# Mutating a minibinder against a mannose PTS EIIAB component

The target is the mannose-specific EIIAB component of a bacterial phosphotransferase system (PTS), or possibly one domain of it, from the Terrabacteria group. Its site is mostly helical, with hydrophobic and polar side chains and an acidic C-terminal tail.

Target: MRKIVVASHSLLAQGFKDTLEFLTGKSDAVTAVCAYVNDNGEGLDAAVEAALSGTDEVVVLTDALGGSVNQRFSRFASDRIHVIAGVNLPLAMTVALARPDEKLDFDALVDEARQQIVYVNGASSAECEDDE

Starting 76-residue minibinder: RSRKESAAFFARRMRKFFEPRRVRAFLDELIEALESGPEAELKAIIERFARRAERFKAFRRSLRFYFKQLDRIANQ

Modelled complex:
Amino acid sequence: MRKIVVASHSLLAQGFKDTLEFLTGKSDAVTAVCAYVNDNGEGLDAAVEAALSGTDEVVVLTDALGGSVNQRFSRFASDRIHVIAGVNLPLAMTVALARPDEKLDFDALVDEARQQIVYVNGASSAECEDDE
Amino acid sequence: RSRKESAAFFARRMRKFFEPRRVRAFLDELIEALESGPEAELKAIIERFARRAERFKAFRRSLRFYFKQLDRIANQ
Repeated sequence: MRKIVVASHSLLAQGFKDTLEFLTGKSDAVTAVCAYVNDNGEGLDAAVEAALSGTDEVVVLTDALGGSVNQRFSRFASDRIHVIAGVNLPLAMTVALARPDEKLDFDALVDEARQQIVYVNGASSAECEDDE
Repeated sequence: RSRKESAAFFARRMRKFFEPRRVRAFLDELIEALESGPEAELKAIIERFARRAERFKAFRRSLRFYFKQLDRIANQ
């Protein structure tokens, strides 16, 4: 069994959870951890521990690399707990739609997700105009 | 919910991410094929439409990504 956690400063993680539920129709696709919403960070350690509890494999997708949310989860990075910073929607979709028994190649998943971040103004105009 | 039903549901939602009429019409064909085709042909339908999607050069990167997700759903 694989548990998927999206964690963020503020409500960003909830936005990912809502969007993934919109796309899949499944209300439990991910767990969202939203830090600094109703406190000044006091509940974050408890939320991290709750999100990582048990023996299941956990994939944690955080916002800013090196930010407090990323650092709190990164303390627990292990063979069971995989932590990736800088989540985007393609990465979150891929992880959420993976079969529980699928072995994930996290470096490959990250590479694929990064390819979906594009400065559109720098793209070739031939690609933008070539629509069949 | 069957894999076919899940794939069709995802395809209907993914369609909303694309504005051009030609792309939307193409995705409507995919959705119809997913809904009307037999469960046993689900992967073949997805593969056939994935190859056809390559015609939309401006959307190639995004369509490849979404078809990979459809394939994952078909293998659930």

All structures and effects on binding described here come from computation rather than experiment. Each step mutates the template, the best design so far, and is compared with it. Mutations are always in the binder.

## 1. R22->A, F65->R and N75->P

R22, in helix 2, touches target D131 and E132. In helix 4, F65 packs against target P90, M93 and Q116, and N75 grazes R99. The variant ranks far worse and is dropped. It has no reliable pose. Burying arginine in place of F65 could be costly, but so could losing R22 or introducing a helix-breaking proline.

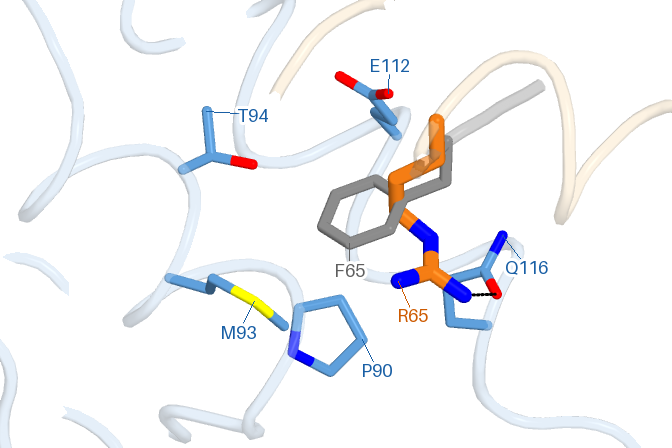
F65->R beside target P90, M93 and Q116, with the old side chain gray, the new one orange and target residues blue. Here and below, any dashes link polar atoms that lie close in one sampled model; the discussion ignores those that don't recur across predictions.

## 2. R55->N

R55, in helix 3, only brushes target D130, D131 and E132. The mutation is predicted to be harmless, and the template stays. N55 makes no steady contact, while binder F56 picks up target D130. The arginine apparently contributes little.

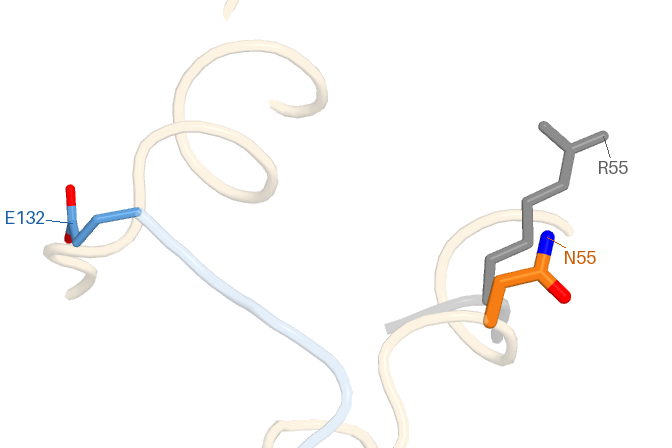
R55->N near target E132.

## 3. P20->F and F59->N

Neither loop residue P20 nor F59, in helix 4, touches the target consistently. The variant ranks better and becomes the template. F20 packs against target C128, D131 and E132, and N59 hydrogen-bonds to D131. Binder R21 and R22 also gain tail contacts. Aromatic packing and polar bonding plausibly secure the tail together, though their shares are unknown.

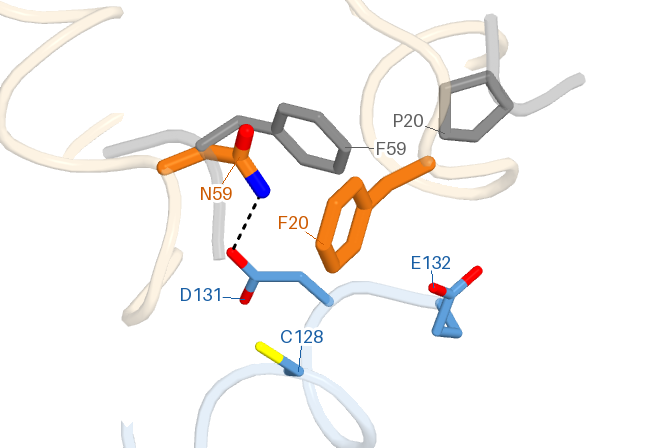
P20->F and F59->N with target C128, D131 and E132.

## 4. Q76->R

Q76, the binder's last residue, hydrogen-bonds to the backbone of target L97. The ranking hardly moves, so the template is unchanged. R76 keeps that bond and reaches the A98 backbone, but lies near the positive target K26, which may cancel any gain.

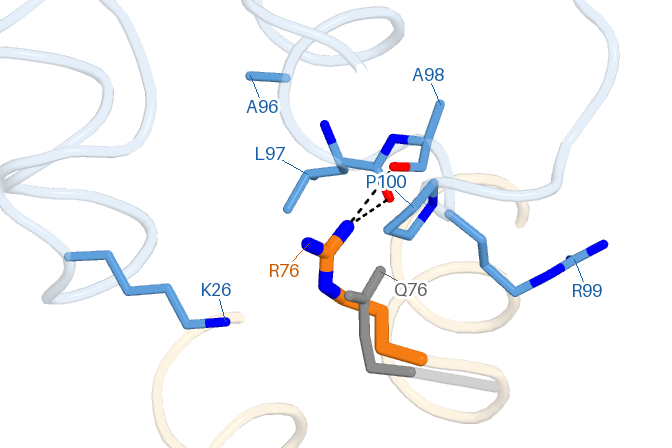
Q76->R with target K26, L97 and A98.

## 5. F65->N and K68->Y

In helix 4, F65 rests on target P90, M93 and Q116, and K68 forms a salt bridge with E112. The result is a poorer predicted binder and is discarded. Its placement is uncertain. The pair removes both a hydrophobic ring and a complementary charge, and either loss could matter.

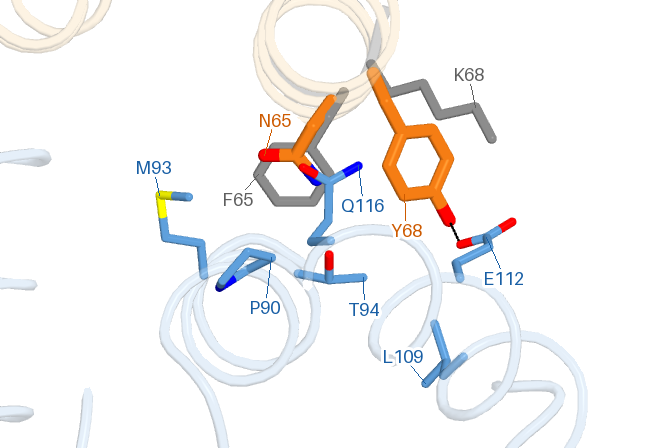
F65->N and K68->Y near target P90, M93, E112 and Q116.

## 6. Y66->K

Y66, in helix 4, packs against target M93. This mutation is predicted to be very harmful and is not kept. No dependable pose emerges, probably because a flexible, charged lysine is a poor substitute for a ring against methionine.

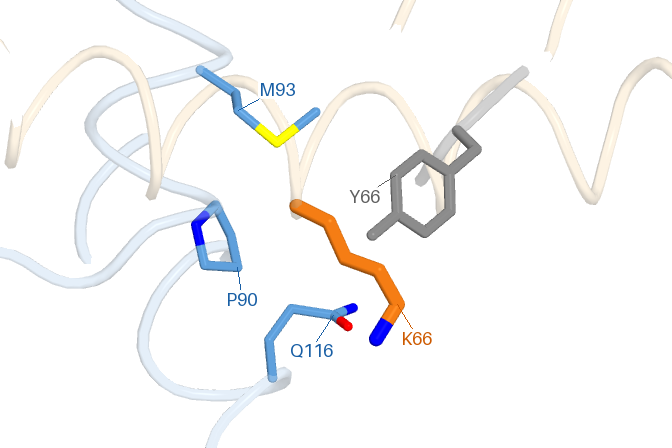
Y66->K, laid onto the earlier design's pose, with target P90, M93 and Q116.

## 7. K57->R

Loop residue K57 touches target E127, forms a salt bridge with D130 and bonds through its backbone to D131. The variant ranks level with the template, which stays. R57 reproduces these contacts, as befits a swap that preserves charge, and binder R61 adds packing on target V118.

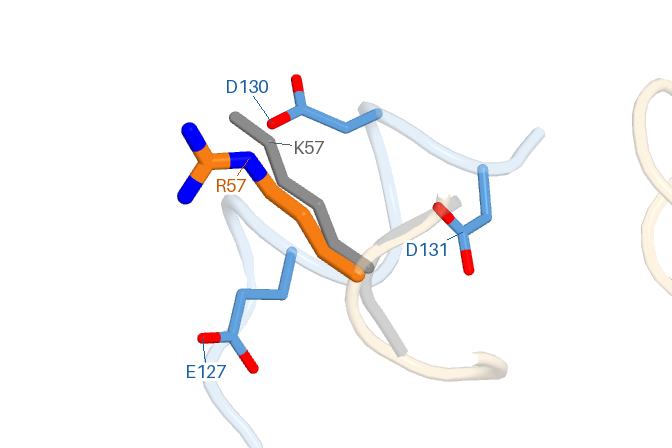
K57->R with target E127, D130 and D131.

## 8. K57->R, A58->Y and Q76->R

K57 and its loop neighbor A58 lie along the target's tail, A58 touching E127, C128 and D131. Q76 bonds to the target L97 backbone. The combination is a better predicted binder, and all three mutations enter the template.

Y58 extends the packing to target A123, R57 adds a salt bridge with E127, and R76 behaves as in step 4. Binder R21 loses target E132. Each arginine was neutral alone, so the larger surface of Y58 is the likeliest cause, although it may depend on its partners.

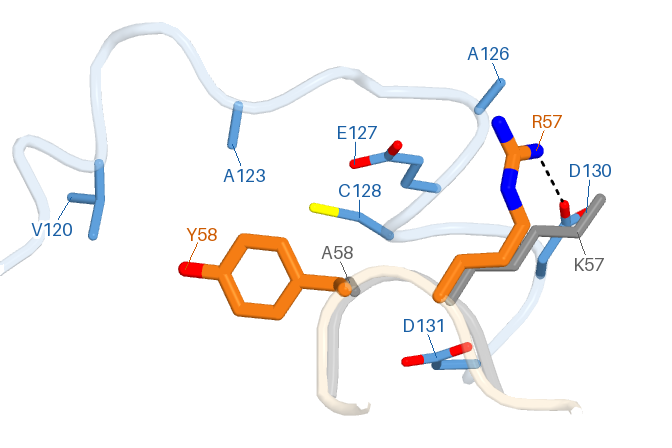
K57->R and A58->Y with target A123, E127, C128 and D130.

## 9. Y66->W

The helix 4 ring of Y66 contacts target M93. With tryptophan the design ranks far better, and W66 is carried forward. It retains M93 and also reaches target L23. The broader indole seems to bridge these hydrophobic residues. Together with the lysine result, this suggests that the position needs a large, mostly nonpolar surface.

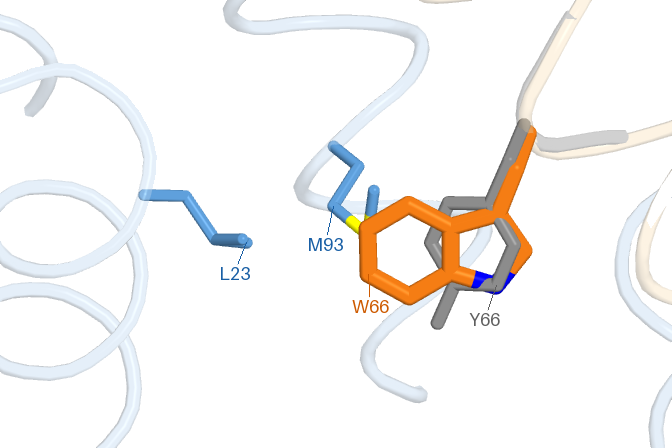
Y66->W with target L23 and M93.

## 10. F10->N

F10, in helix 1, packs against target L23, M93 and L97. The variant is a much poorer predicted binder, so F10 stays. The complex cannot be modelled with confidence. A small polar amide probably leaves this hydrophobic patch poorly covered.

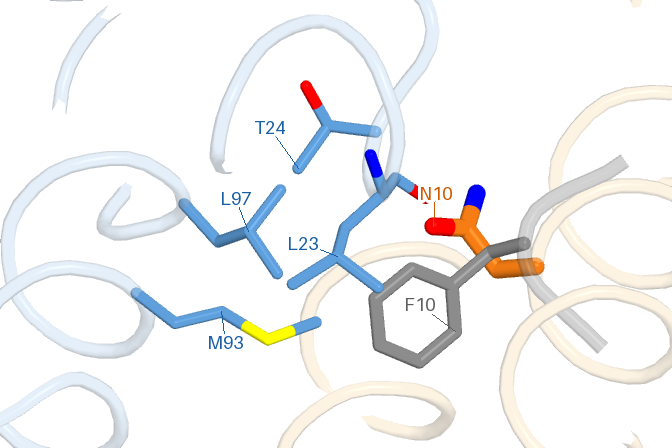
F10->N with target L23, M93 and L97.

## 11. R1->S

The N-terminal R1 hydrogen-bonds to the backbone of target T24. Predicted binding is essentially unchanged, and the template is retained. S1 has no lasting contact, suggesting that this peripheral bond is dispensable.

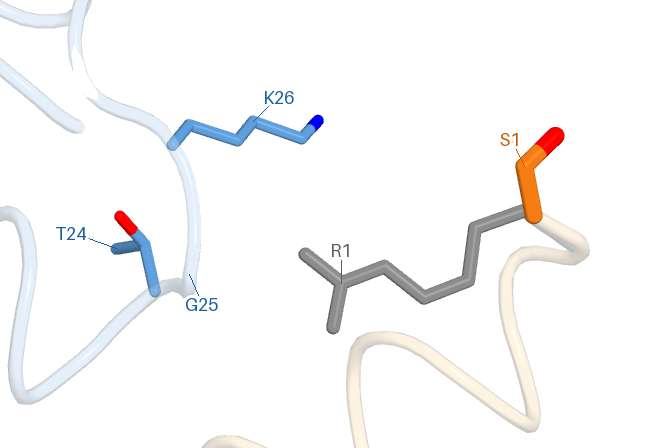
R1->S near target T24, G25 and K26.

## 12. R1->L, N75->F and R76->Y

At the binder's ends, R1 bonds to the target T24 backbone, N75 skims R99, and R76 bonds to the L97 backbone. The set ranks worse and is rejected. L1 loses contact, F75 still only skims R99, and Y76 trades its bond for packing on R99 and P100. Step 11 makes the lost T24 bond an unlikely cause. The lost L97 bond or exposed hydrophobic groups may be responsible.

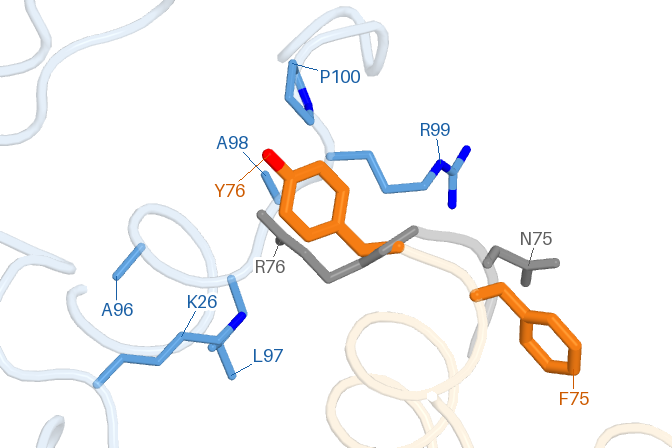
R76->Y and N75->F near target L97, R99 and P100.

## 13. N59->D and R61->H

In helix 4, N59 hydrogen-bonds to target D131, while R61 bonds to Q115 and Q116 and packs on V118. The pair is predicted to be harmful and is left behind. D59 keeps its backbone bond but sets a negative charge beside D131. H61 loses steady contact, and binder F65 loses target Q116. Repulsion and shorter reach are both plausible causes.

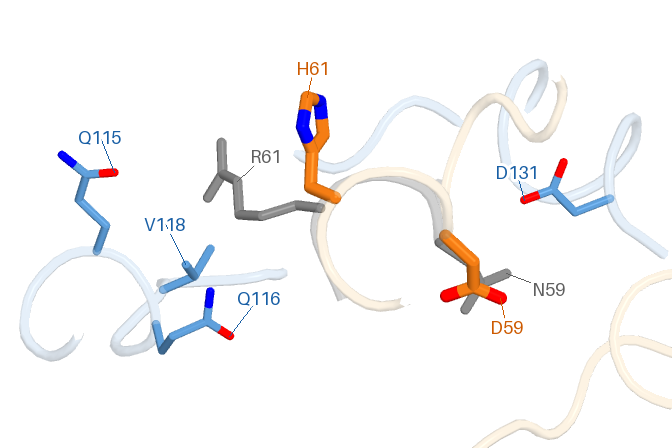
R61->H and N59->D with target Q115, Q116, V118 and D131.

## 14. F10->Y and Q69->Y

F10 sits on target L23, M93 and L97. Q69, in helix 4, hydrogen-bonds to target T94 and touches L97. This variant ranks far worse, leaving the template in place. No trustworthy pose is found. A buried hydroxyl at 10 or a crowding ring at 69 could each disrupt the fit.

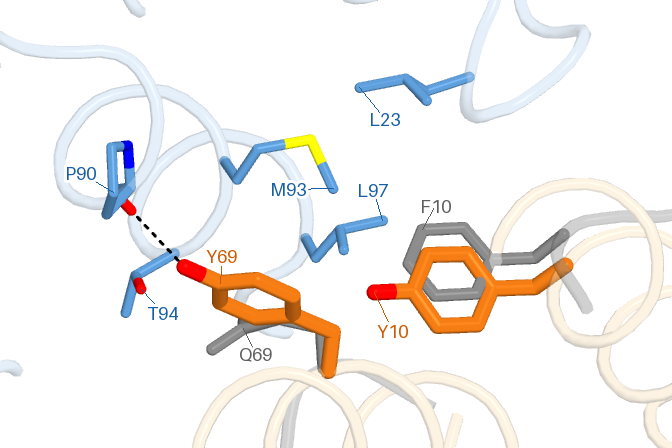
Q69->Y and F10->Y with target L23, M93, T94 and L97.

## 15. F20->M and R21->N

F20 packs against target C128, D131 and E132, and R21, in helix 2, lightly touches the last two. The mutations are predicted to be strongly harmful and are not adopted. M20 shifts to target E127, D130 and D131, and N21 bonds to D131 through its backbone. Binder R22 loses its backbone pairing with D131, and R57 its packing on E127. The tail appears to rearrange, perhaps for want of the ring or the nearby positive charge.

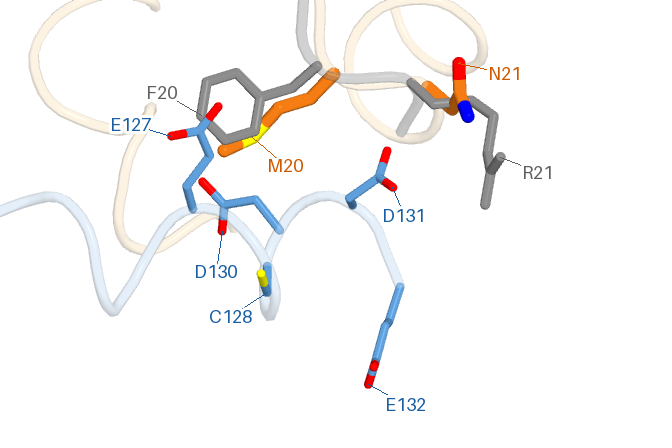
F20->M and R21->N with target E127, C128, D130, D131 and E132.

## 16. F20->H, R57->K and Y58->A

These loop residues all contact the target's tail: F20 packs on C128, D131 and E132, R57 pairs with E127 and D130, and Y58 covers A123, E127 and C128. The variant ranks worse, and the template stands. H20 touches only D131, K57 forms no salt bridge, and A58 loses A123 and E127. Binder R22 also loses hydrogen bonds to the tail. Reduced packing is a likely contributor, but no single mutation can be blamed.

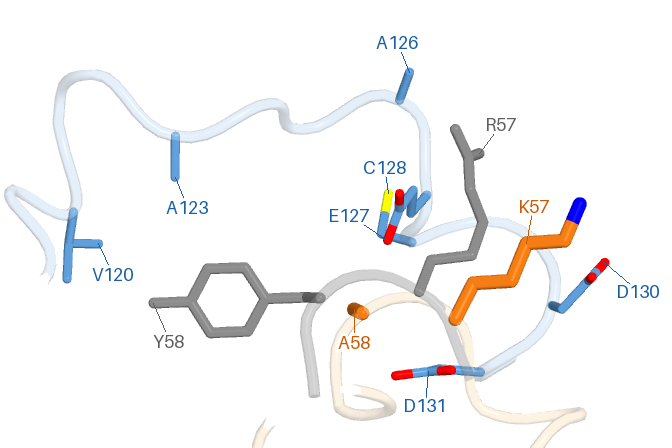
Y58->A and R57->K with target A123, E127, C128 and D130.

## 17. N59->H, F65->T and Q69->I

Along helix 4, N59 bonds to target D131, F65 packs on P90, M93, E112 and Q116, and Q69 bonds to T94. The outcome is a far poorer predicted binder, which is set aside. H59 still bonds to D131, but T65 offers only a hydrogen bond to Q116. I69 packs on M93 and L97 without the T94 bond, and binder F10 and R72 both lose target L97. Disrupted central packing is the probable explanation.

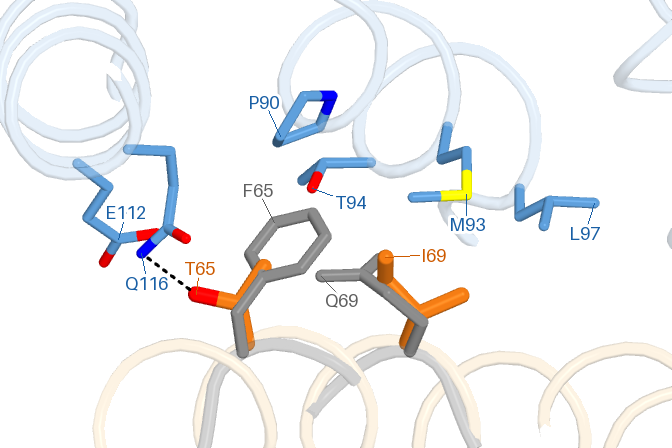
F65->T and Q69->I with target P90, M93, T94, L97 and Q116.

## What the predictions favor

The best design comes from step 9 and carries P20->F, K57->R, A58->Y, F59->N, Y66->W and Q76->R. It ranks far better than the start and has a confidently predicted interface.

Final design: RSRKESAAFFARRMRKFFEFRRVRAFLDELIEALESGPEAELKAIIERFARRAERFRYNRRSLRFWFKQLDRIANR

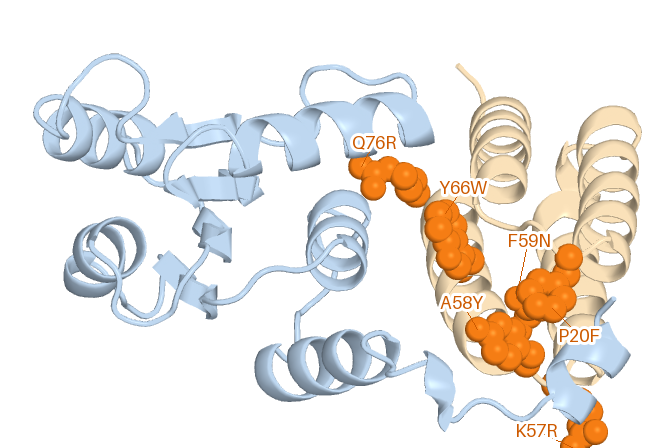
The final complex, with the target pale blue, the binder pale orange and side chains that differ from the start as orange spheres.

The predictions favor large aromatic side chains over target L23, P90, M93 and L97. The clearest evidence is for binder W66 and F10. F65 also appears important, although it was never mutated alone. Around this core, the favored design keeps Q69 bonded to target T94, a long R61 reaching Q115, and K68 and R72 paired with E112 and E102.

At the acidic tail, combined mutations point to rings at binder positions 20 and 58, a neutral hydrogen-bonding residue at 59, and positive charge at 57, with R22 bonding alongside. Positions 1, 55 and 76 tolerate the polar substitutions tried.

The predictions argue most firmly against small polar or charged replacements for the core aromatics. More tentatively, they disfavor negative charge beside target D131, shortening R61, replacing Q69 and adding hydrophobic residues at the binder's ends.